# A nanobody against a dinitrogenase iron-molybdenum cofactor biosynthesis protein

The starting design is a 125-residue nanobody that sits across two helices, and the adjoining loops, of an archaeal dinitrogenase iron-molybdenum cofactor biosynthesis protein. Nothing here is measured in the laboratory: structures and binding effects alike are computed.

Target sequence: MKKIAFPVNDQKGIDGTISGHFGAAKYFFLVDVDEQSRDVKDQSFIDNPPHSLGGCMMPVRLLAENGANMLVVGGIGMRPLMGFRQAGITVMHNSNPDVTIGALVKDLDKLPIIDQSTCGGH

Starting nanobody: EVQLVESGGGLVQPGGSLRLSCAASGVTRSPLALGWFRQAPGKGREFVATHVRLKDGSRTNYADSVKGRFTISRDNAGNSVYLQMNSLRAEDTAVYYCLFLIFDPDDPDNLPPYWGQGTQVTVSS

Residues are numbered sequentially along each chain, without an antibody numbering scheme. The binder's CDR2 gathers around target E65, at the end of one helix. On the other helix, target Q86 meets binder F37 from the framework and L99, L101 and P113 from CDR3. Each design is made from the template, meaning the best design so far.

## The CDR2 edge and the CDR3 loop

Is binding tighter or looser after L34->M + K55->R? Neither, really: predicted binding is about the same, and the template stays. Binder position 34, in CDR1, makes no lasting contact with either side chain. In CDR2, K55 rests against target E65 and forms a backbone-to-backbone hydrogen bond with it, whereas arginine bonds to target N66. This may be an even trade.

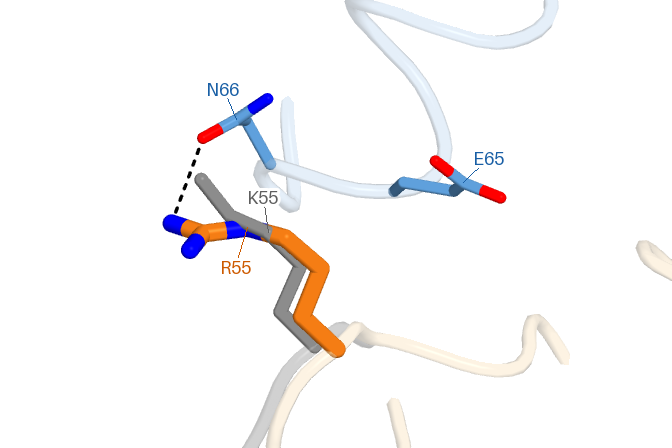
K55->R beside target E65 and N66, with the old side chain gray, the new one orange and target residues blue. Throughout, dashed lines are the polar contacts of just the one model drawn; a bond that most other predictions lack is treated as absent in the text.

Does D109->W help or hurt? It hurts predicted binding badly. In CDR3, D109 touches target G55, hydrogen-bonds to the backbone of target C56 and M57, and holds target R79 through a salt bridge and a backbone hydrogen bond. With tryptophan, the nanobody cannot be placed reliably. A bulky, uncharged ring probably cannot replace a small carboxylate in this polar network.

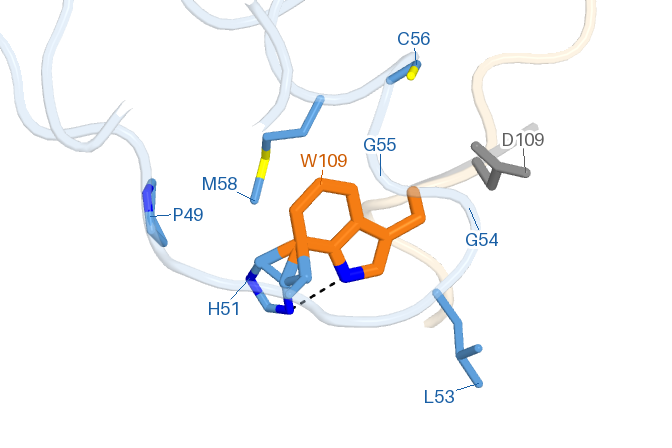
D109->W with nearby target residues, including G55, C56 and M58.

Does P113->L disrupt association with the target? Yes, association is predicted to weaken. P113, in CDR3, lies against target Q86, and the leucine design has no dependable docking position. Losing proline's backbone constraint may matter, but the contacts do not establish a cause.

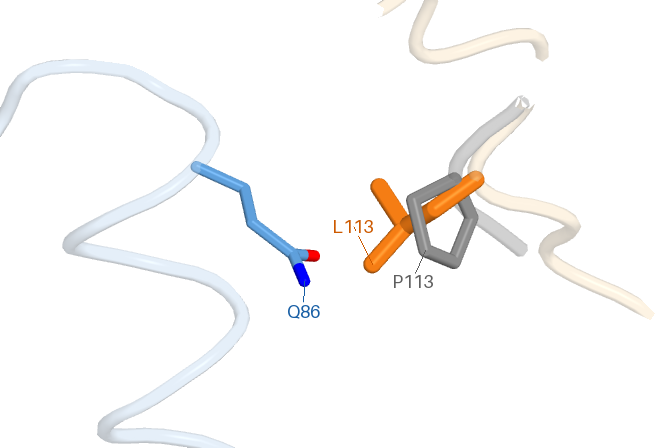
P113->L laid onto the template's pose, beside target Q86.

If P113->H were made, would binding suffer? Yes, modelled binding suffers greatly. Histidine puts a polar ring where proline meets target Q86, and again no clear binding arrangement emerges. It appears a poor fit for this template, which keeps its proline.

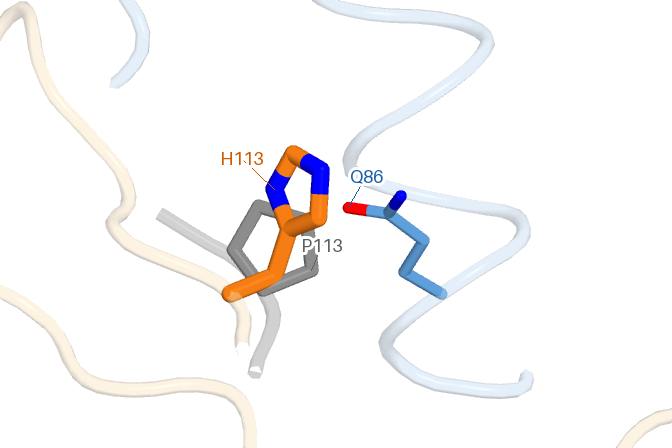
P113->H next to target Q86.

Does F103->P hurt or help binding? It helps in the prediction, and this design becomes the template. Either side chain at this CDR3 position leans on target R61. With proline, the backbone of binder P108 gains a hydrogen bond to that arginine, and binder L111 also comes against it. Proline may shape the loop so that its neighbours reach the helix better.

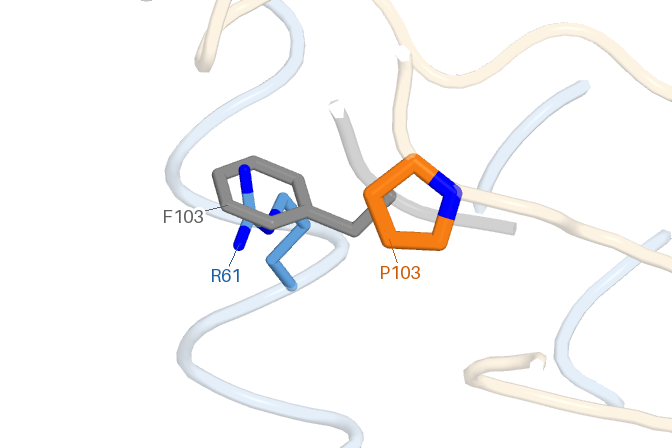
F103->P beside target R61.

## Around target E65 and Q86

Can K55->L be regarded as beneficial? No, it is predicted to be highly detrimental. The template's K55 bonds to target E65 backbone to backbone, while the leucine design has no trustworthy placement. Leucine could in principle make the same bond, so that contact does not explain the loss. Since arginine is tolerated, the site may prefer a long, positively charged side chain near the glutamate.

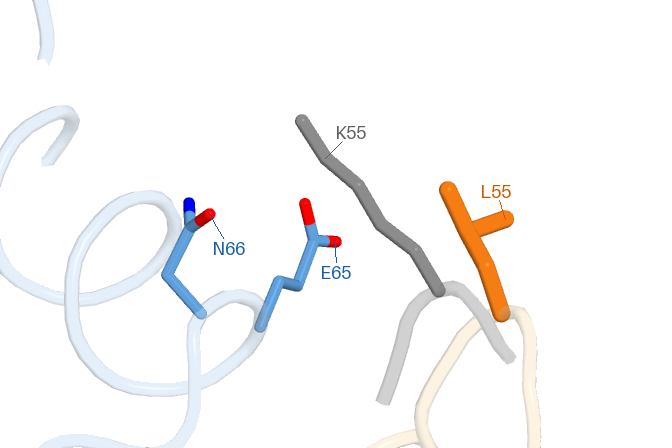
K55->L laid onto the template's pose, with target E65 and N66.

Is binding tighter or looser after L54->N? Much looser, as computed. L54, in CDR2, rests against target E65, and with asparagine the nanobody's position becomes uncertain. A short polar amide may be a poor substitute for leucine's nonpolar surface.

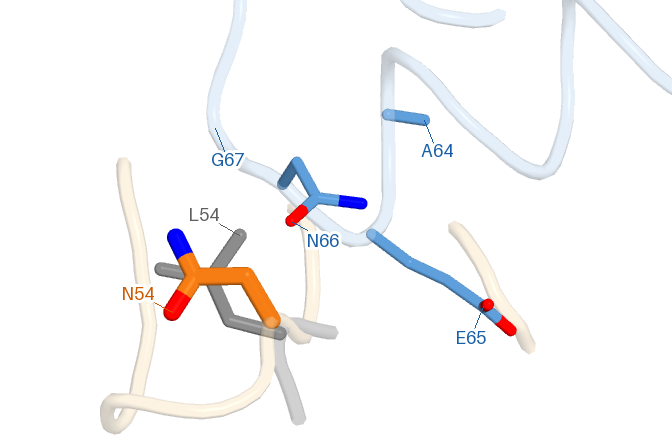
L54->N near target A64, E65, N66 and G67.

Does L99->F help or hurt? It helps predicted binding, and F99 joins the template. Both side chains at this CDR3 position contact target Q86, but the surroundings shift. Binder F37 gains target M82, binder T50 bonds to the backbone of target Q86, and binder V52 moves from target A64 to A87. Contacts from binder F47 to target G88 and binder L54 to target E65 fade. The larger ring seems to settle the nanobody toward the helix bearing Q86.

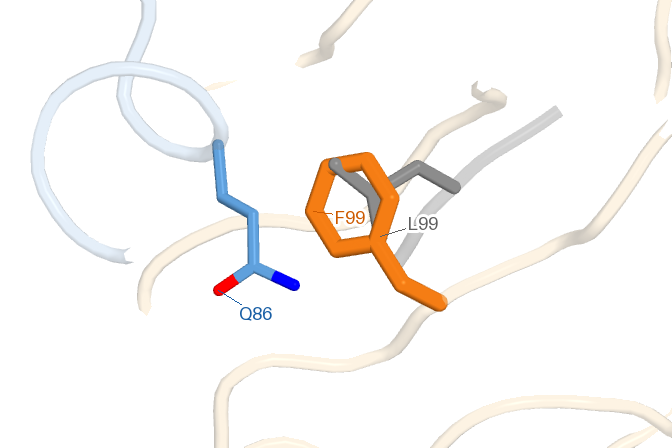
L99->F beside target Q86.

Does R53->Y + L101->I disrupt association? Yes, the predicted disruption is severe. In CDR3, isoleucine keeps leucine's contact with target Q86. In CDR2, tyrosine gives up R53's salt bridge to target E65 and finds no stable partner. Binder L32 also loses target E65, and binder K55 loses its hydrogen bonds to target E65 and N66. The missing charge pair is the likelier cause, although neither mutation is tested alone.

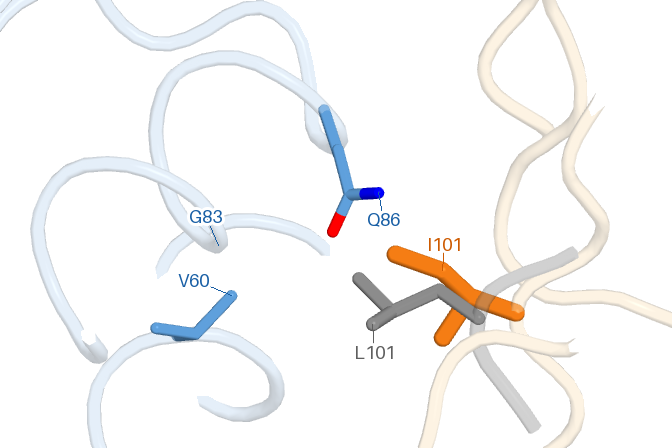
L101->I among target V60, G83 and Q86.

## CDR3 across the two helices

If L111->Y + P113->F were made, would binding suffer? No, it is expected to improve, and both mutations enter the template. Binder L111 touches target V60 and R61; tyrosine lies against M57 and R61 and bonds through its backbone to target R79. Binder P113 by now only grazes target Q86, whereas phenylalanine spreads over target M57, R79, M82, G83 and Q86.

Binder N110 also gains a hydrogen bond to target R79, while binder P108 loses its bond to target R61. Aromatic rings plausibly suit this patch, where methionines offer pliable nonpolar surface and glycine leaves room. Since leucine and histidine fare poorly at 113 in an earlier template, the gain may depend on phenylalanine's particular shape and chemistry, or on its new neighbours. Neither mutation can take sole credit.

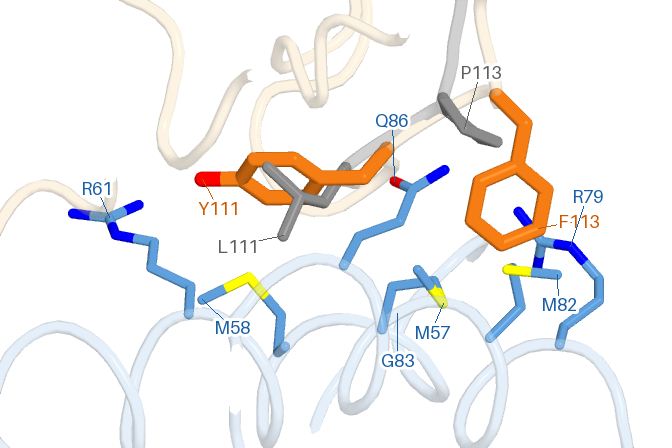
L111->Y + P113->F with target M57, M58, R61, R79, M82, G83 and Q86.

Does F99->G hurt or help? It hurts modelled binding severely. Glycine removes the ring that meets target Q86, leaving no reliable arrangement of the complex. Phenylalanine outperforms both leucine and glycine here, which suggests that filling this space matters.

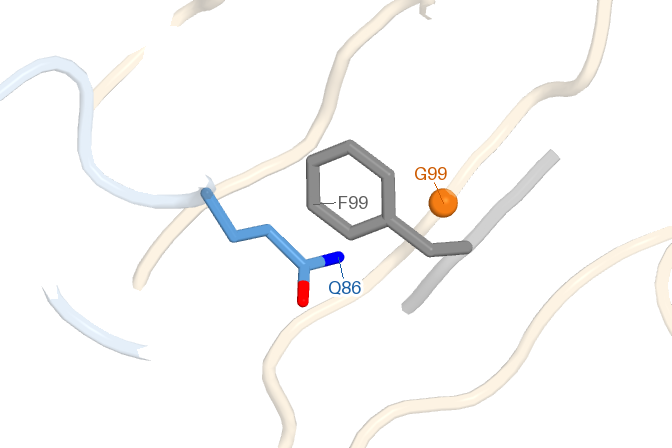
F99->G next to target Q86.

Can F99->L + F113->S be considered beneficial for engaging the target? No, the pair is computed to be very detrimental. Leucine still reaches target Q86, but serine exchanges F113's broad contact for a hydrogen bond to that glutamine. Binder F37 loses target M82 and R85, and binder T50 loses its bond to the Q86 backbone. New contacts from binder V52, R59 and Y111 to target A64, G67 and R61, respectively, apparently cannot make up for the lost packing.

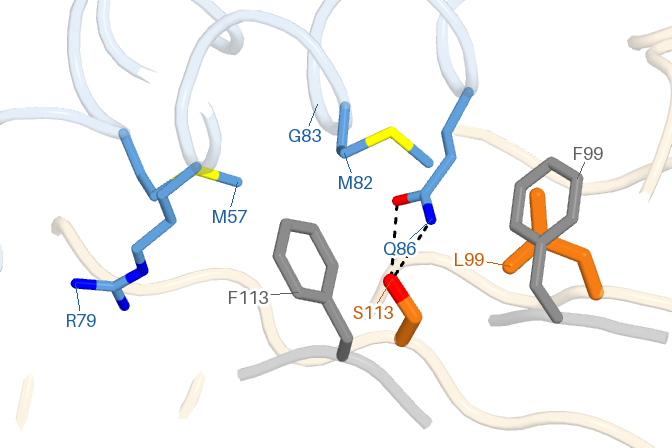
F99->L + F113->S with target M57, R79, M82, G83 and Q86.

## CDR side chains along the helix faces

Is binding tighter or looser after L54->K? Far looser, by prediction. Binder L54 now only brushes target A64, E65 and G67, yet the lysine design cannot be placed with any certainty. Such light contacts do not explain so large a loss, and a nearby glutamate evidently does not guarantee that a positive charge will help.

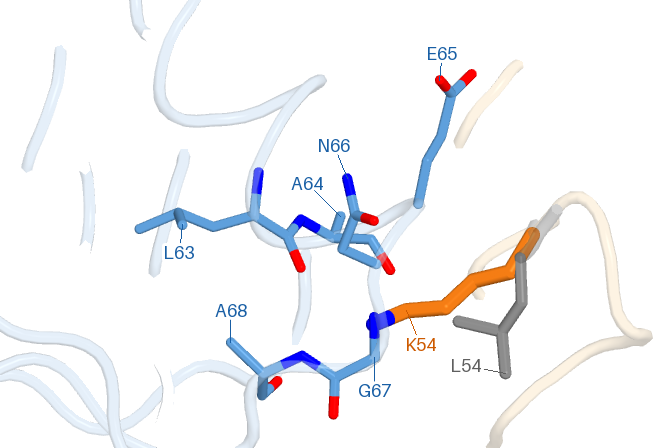
L54->K laid onto the template's pose, near target residues L63 through A68.

Does A33->Q + L54->W help or hurt? It does heavy damage to predicted binding. A33, in CDR1, is just within reach of target Q86 and A87, and binder L54 skims the region around target E65. With both enlarged, no convincing complex emerges. Crowding is possible, but the two effects cannot be separated, and size alone would not explain the asparagine result at 54.

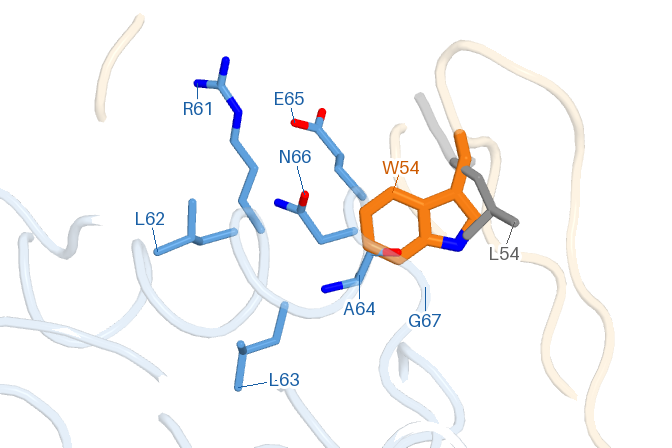
L54->W beside target residues R61 through G67.

Does L101->G + F113->Y disrupt association? Yes, modelled association is greatly weakened. Glycine removes a CDR3 side chain that lightly touches target M57, V60, G83 and Q86, while tyrosine adds a hydroxyl to the ring lying among target M57, M82 and G83. The resulting placement is uncertain. A looser loop, a poorly accommodated hydroxyl or both could be responsible.

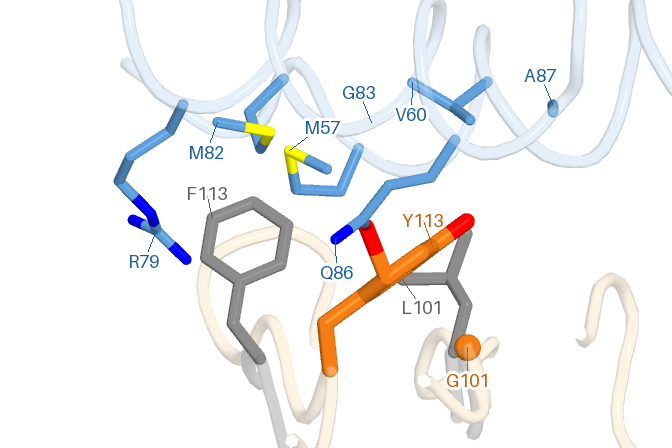
L101->G + F113->Y with target residues including M57, V60, M82, G83 and Q86.

## The whole interface

The best design carries L99->F + F103->P + L111->Y + P113->F. It is predicted to bind far better than the starting nanobody, and its interface is modelled with confidence.

Final nanobody: EVQLVESGGGLVQPGGSLRLSCAASGVTRSPLALGWFRQAPGKGREFVATHVRLKDGSRTNYADSVKGRFTISRDNAGNSVYLQMNSLRAEDTAVYYCFFLIPDPDDPDNYPFYWGQGTQVTVSS

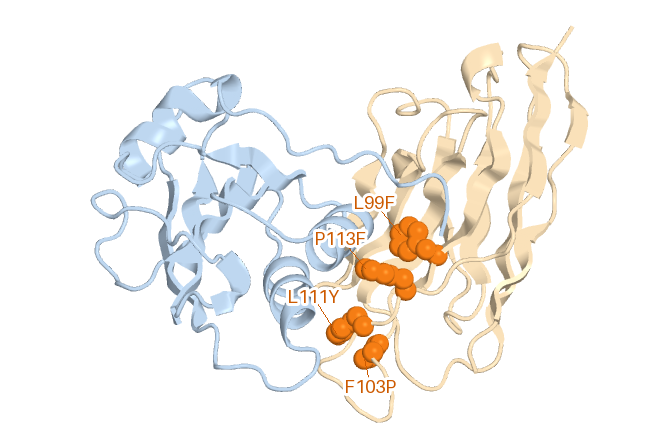
The final complex, with the target pale blue, the binder pale orange and side chains that differ from the start as orange spheres.

What does this target want from a binder? The predictions favor aromatic packing across its helices: binder F99 against target Q86, and the binder pair Y111 and F113 over the patch around target M57, R61 and M82. Framework F37 and W115 add to that surface, and proline at binder position 103 seems to help by shaping CDR3.

Around target E65, the predictions favor keeping binder R53 for its salt bridge, leucine at 54, and a long, positively charged side chain at 55. They also prefer aspartate to tryptophan at binder position 109, although in the final model it simply rests against target M58.

The changes they disfavor are shrinking the side chain at binder position 99, putting leucine at 55, and replacing L54 with asparagine or lysine. Every design with leucine, histidine, serine or tyrosine at 113 also fares worse than its template, the last two alongside other mutations, so phenylalanine paired with Y111 is the best-supported choice there.